Sequence variants of a minibinder against a bacterial GP-PDE domain-containing protein

Target, a bacterial GP-PDE domain-containing protein: MAEVYSDYTSPQFTAMAHRGGSLLTANLGIENTTRAFSNAVRLGYRYLETDVHASADGRLFAFHDDKLERVTGFEGSLHQLGSTEIEEIRVGGREPIPSLDELLETFPEANFNIDLKHDPAVAPLAEAIRRHGAERRVCVGSFSRPRIKRFRTLLPRVPTSVSSAGTAALTLGRISKGGQIYQVPLRHSVGPVSVDIVTPQNIARAHAAGRKIHVWTIDDPTTMHRLIDWGVDGIITDRPDSLKEVLRARGMWSTQ

Starting design, a 92-residue minibinder: SKLADAADKAKQAIKNDGDDVPEKLPEFAIEADKDPDPLIFKIAMLILIAYQGLTPSEPELKDVLVEALQMVKDGADSEDILAKLLEVLVND

The site on the target comprised a largely nonpolar helical stretch from S164 to L172, a segment of strands and loop from H188 to I197, and a basic region including R145, K149, R152 and K177. Binder helix 2 lay against the strand segment, while helix 3 reached from there to the target's helical stretch. Helix 5 also met that stretch, and the binder's E58, E60 and C-terminal residues engaged the basic region. Throughout, residues numbered up to 92 are the binder's and higher numbers are the target's.

All structures and outcomes described here are computed predictions, unverified by measurement. Each trial made one or two swaps in the best design so far, called the template, and was compared with it.

Trial 1. There was reason to expect that A50→G made binding much weaker. In helix 3, A50 had donated or accepted a backbone hydrogen bond with target S164, whereas the variant could not be placed reliably on the target. Glycine retains the backbone groups for such a bond, so the cause may have been its flexibility, which tends to destabilize helices. The template was unchanged.

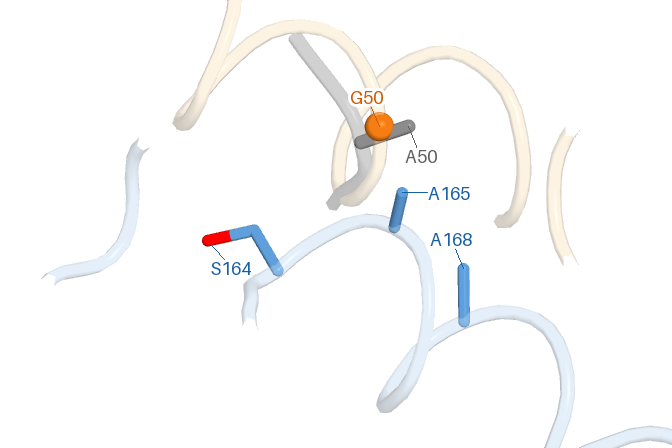
A50→G beside target S164, A165 and A168, with the old side chain in gray, the new one in orange and target residues in blue. Dashes in these pictures mark polar contacts in a single prediction; a bond that most other predictions lack is treated as absent in the text.

Trial 2. Once Q52→E was in the sequence, predicted affinity was lower. This helix 3 glutamine had rested against target F143, and the similarly sized but charged glutamate met H188 instead. Elsewhere, D33 left V193, M45 traded H188 for V193, I49 gained V195, and A50 lost its hydrogen bond to S164. The cost may have come from this wider rearrangement more than from any one contact. The swap was dropped.

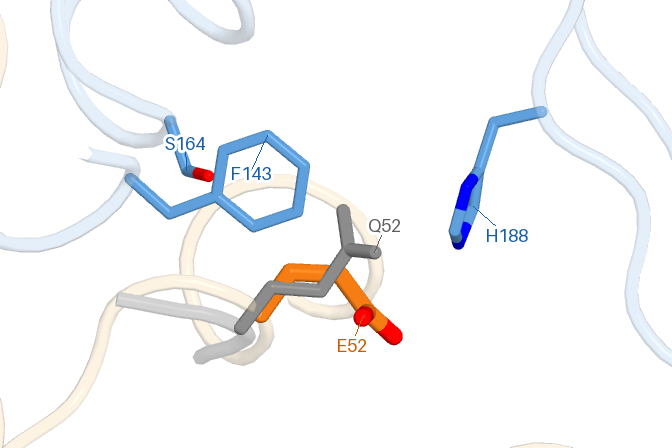
Q52→E with target F143, S164 and H188.

Trial 3. The pair D33→R and E60→Q was likely a large setback. D33 in helix 2 had touched target V193, and E60 in helix 4 had formed a salt bridge with R145. The variant gave no dependable bound structure. Both swaps made the binder less negative, which plausibly suited the basic region poorly, but their effects could not be separated. Neither was kept.

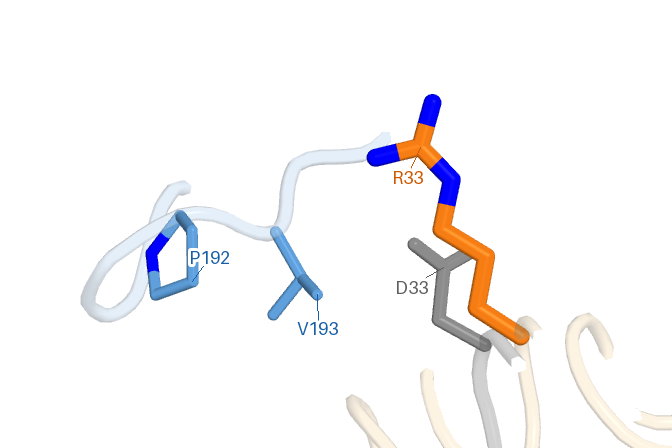
D33→R with target P192 and V193.

Trial 4. The swap was E58→D, and the modelled hold on the target was much tighter. Like the glutamate before it, this loop aspartate formed a salt bridge with target R145 and lay against P146, though it no longer packed against R145. The backbone hydrogen bonds from A50 and G53 to S164 disappeared. These contacts did not explain the gain, although a side chain shorter by one carbon may have held the charge pair with less flexibility. The variant became the template.

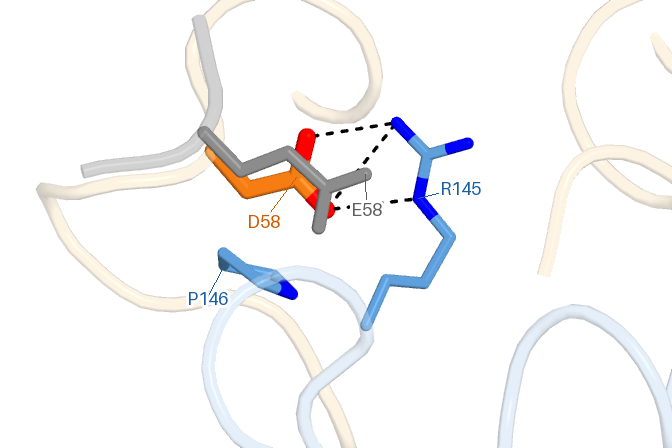
E58→D with target R145 and P146.

Trial 5. With P26→E and L82→K, the binder was predicted to bind more avidly. In helix 2, E26 kept the proline's contact with target V190 and added G191. In helix 5, K82 lay against L172 as the leucine had, which lysine's long hydrocarbon stem allows. D92 lost a backbone hydrogen bond to G178. Removing a helical proline or adding charged groups may have helped, but neither swap was tested alone. Both were carried forward.

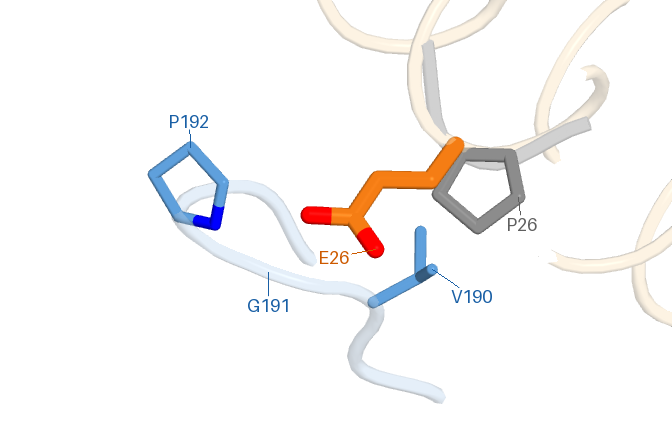
P26→E with target V190, G191 and P192.

Trial 6. There was reason to expect that L46→A strengthened binding. Alanine at this helix 3 position still touched target A168 and L172, as leucine had. K42 lost its packing against L172, but helix 5 gained contacts: K82 hydrogen-bonded to the L172 backbone, L86 reached L172, and L89 reached A168. The smaller side chain probably let the binder settle closer to the target helix. The swap entered the template.

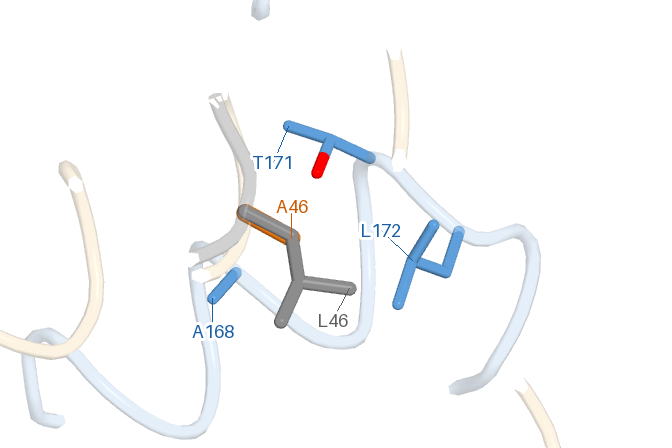
L46→A with target A168, T171 and L172.

Trial 7. Once Q52→E was placed in the updated template, computed affinity was essentially unchanged. Q52 now touched both target F143 and H188, and glutamate retained only H188. The wider rearrangement of trial 2 did not recur, which suggested that the effect of this swap depended on its surroundings. The template kept Q52.

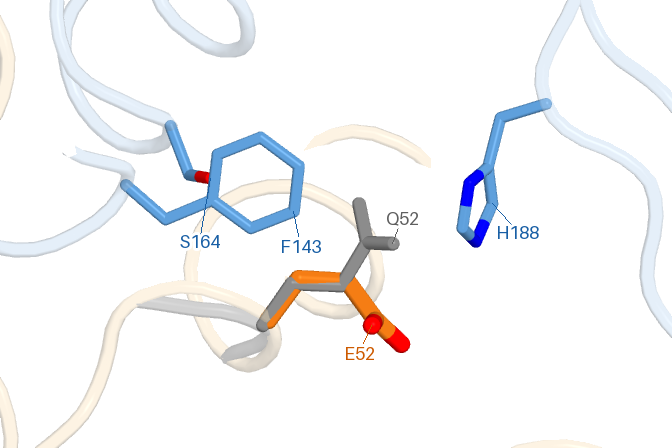
Q52→E beside target F143, S164 and H188.

Trial 8. Combining D33→E with I49→V was likely a wash. E33 preserved both the negative charge and the contact with target V193. In helix 3, valine kept isoleucine's contacts with T167, A168 and H188 but fell short of I197, and M45 lost V190. These conservative swaps appeared to be tolerated together, and neither was adopted.

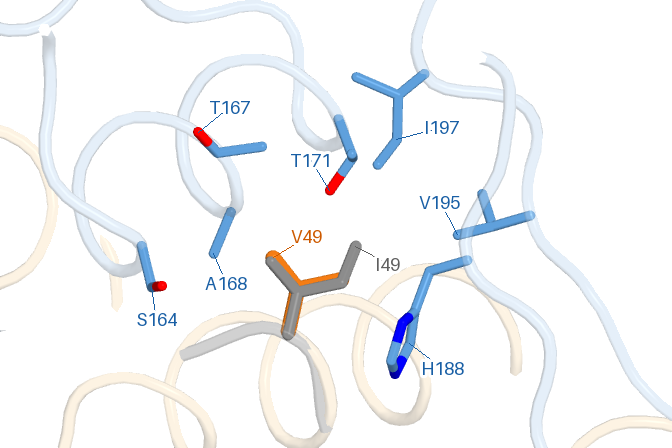
I49→V with target S164, T167, A168, T171, H188, V195 and I197.

Trial 9. The swaps were E26→K and Y51→F, and the predicted hold was neither tighter nor looser. K26 stayed on target V190 but gave up G191. Position 51 in helix 3 made no consistent target contact with either ring. Tolerance of the charge reversal suggested that position 26 did not need an acid. The template stood.

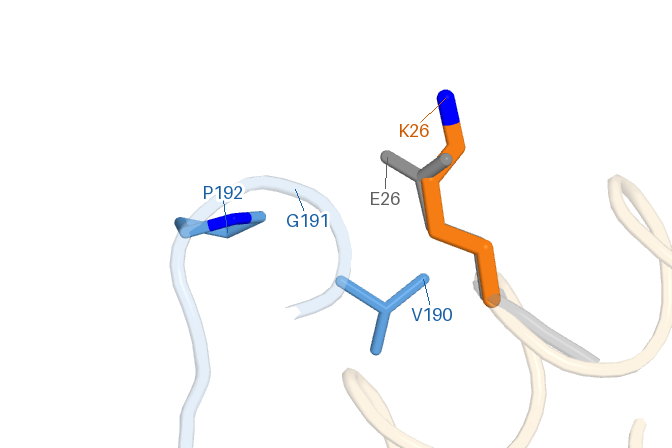
E26→K with target V190, G191 and P192.

Trial 10. With K42→Y, the binder was expected to bind much as before. K42 in helix 3 had only grazed target T171 and L172, whereas tyrosine rested against V195. The new nonpolar contact brought no evident net benefit, and the swap was set aside.

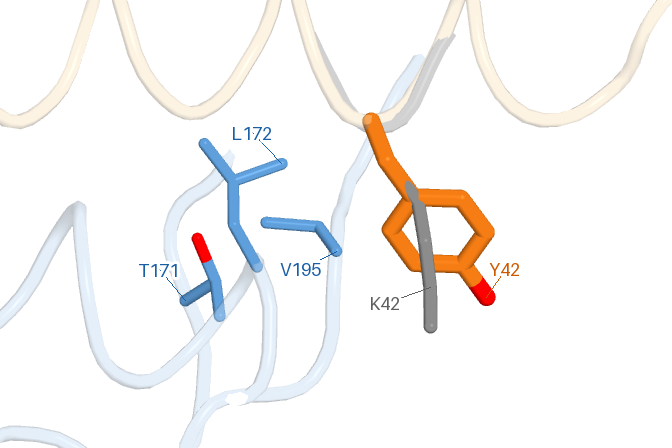
K42→Y with target T171, L172 and V195.

Trial 11. There were grounds to expect that K42→H together with A50→Y weakened binding. H42 remained marginal, brushing target T171, L172 and V195. A50 had sat lightly against S164, A165 and A168, while Y50 pressed on A165 and made a backbone hydrogen bond to S164. I49 gained T171, and new hydrogen bonds joined G53 to S164 and D92 to G166. The added contacts did not account for the decline. Tyrosine may have been too bulky so near the target helix, but it was not tested alone. Both swaps were dropped.

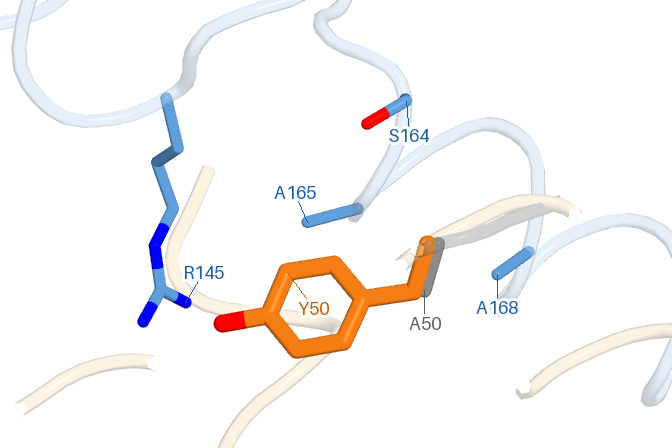
A50→Y with target R145, S164, A165 and A168.

Trial 12. Once A46→M and G53→M were in the sequence, predicted affinity was far lower. M46 added target T171 and V195 to alanine's contacts. G53, also in helix 3, had skimmed F143, S144, R145 and S164, and M53 settled on F143. K42 and L85 gained L172, but I49 exchanged A168 for S164, and Q52 lost both F143 and H188. One or both long side chains probably shifted helix 3 in its seat. The template was retained.

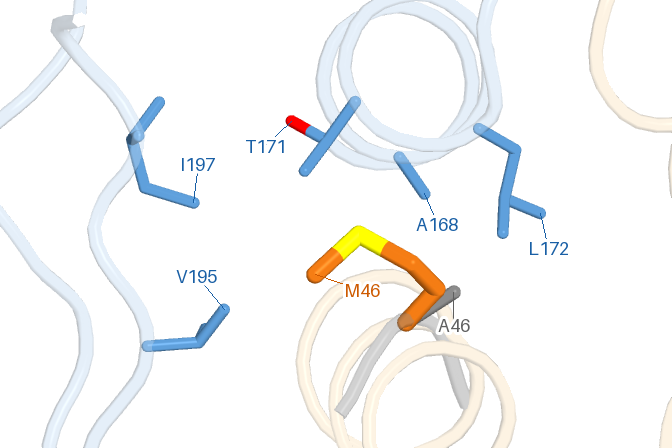
A46→M with target A168, T171, L172, V195 and I197.

Trial 13. Q52→S was likely neutral. Serine gave up glutamine's contacts with target F143 and H188 and formed a hydrogen bond to S164. The new polar interaction may have offset the lost packing. The swap was not carried forward.

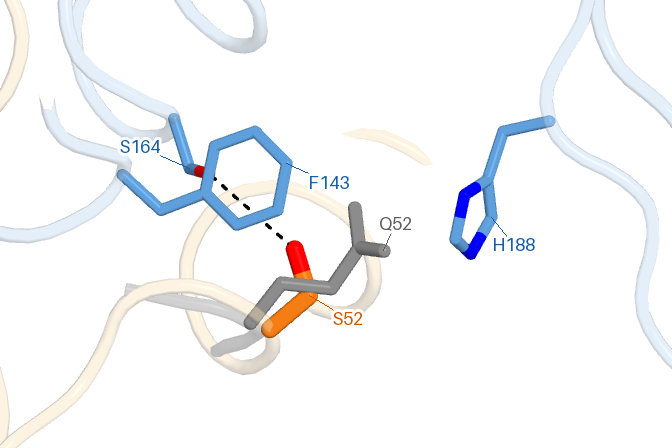
Q52→S with target F143, S164 and H188.

Trial 14. The swap was K42→R, and the computed hold on the target stayed about the same. Where lysine had made glancing contact with target T171 and L172, arginine hydrogen-bonded to the T171 backbone. Such a bond may add little where water competes for the same groups. The template kept K42.

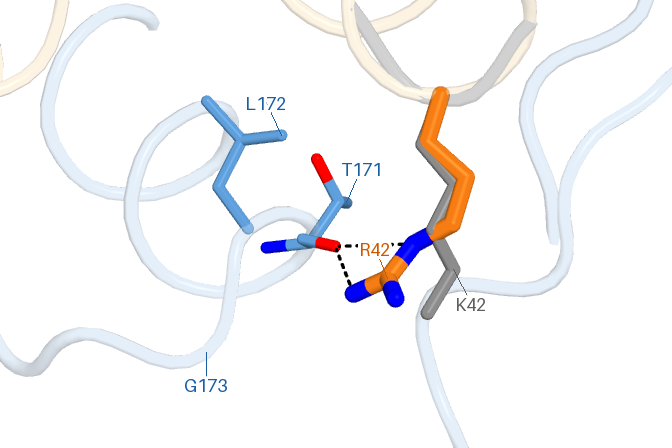
K42→R with target T171, L172 and G173.

Trial 15. With L48→E, the binder was predicted to bind about as avidly as before. Glutamate at this helix 3 position kept leucine's contact with target V190, and it also touched and hydrogen-bonded to H188. Q52 lost F143. The cost of partly burying a charge may have cancelled the new bond, and the template did not change.

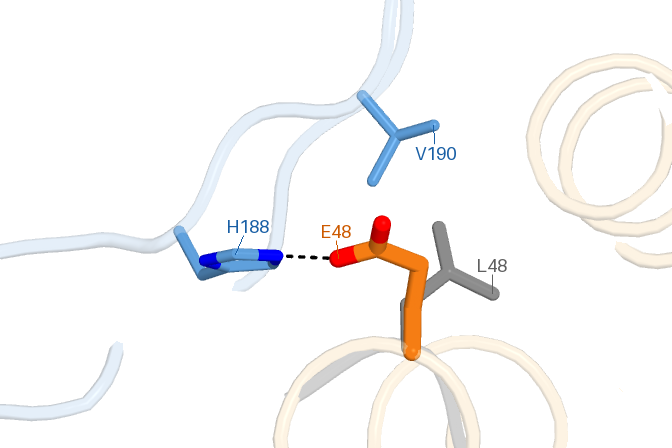
L48→E with target H188 and V190.

The best design overall came from trial 6 and carried P26→E, L46→A, E58→D and L82→K. It was predicted to be far better than the starting design, and its interface was modelled with confidence.

Final design: SKLADAADKAKQAIKNDGDDVPEKLEEFAIEADKDPDPLIFKIAMAILIAYQGLTPSDPELKDVLVEALQMVKDGADSEDIKAKLLEVLVND

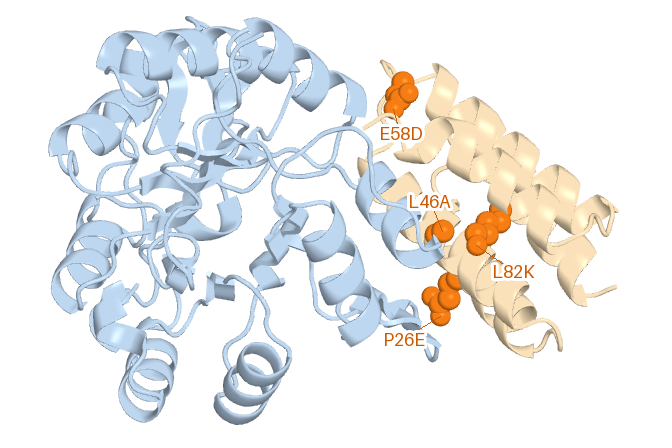
The whole final complex, with the target in pale blue, the binder in pale orange and the side chains that differ from the start as orange spheres.

Against this target, the predictions favored a nonpolar binding face with acidic residues directed at the basic region. In the best design, binder I30, F41, M45 and I49 covered the target's strand segment, while A46, I49, L86 and L89 met its helical stretch. D58 and E60 paired with target R145, D92 paired with R152, and V88, V90 and N91 added hydrogen bonds. Many of these positions were never varied, so their importance was inferred from contacts alone.

The clearest predicted preferences were aspartate over glutamate at 58, alanine over leucine at 46, and alanine over glycine at 50. E26 and K82 were favored as a pair, although 26 appeared to accept either charge. Positions 42 and 48 tolerated other side chains without benefit, and 52 accepted glutamine or serine more dependably than glutamate. The predictions argued against glycine at 50 and, on the evidence of paired swaps, against bulky residues at 50 and 53 or removing the acids at 33 and 60 together. Overall, they favored keeping binder positions 46, 50 and 53 small where helix 3 passes close to the target.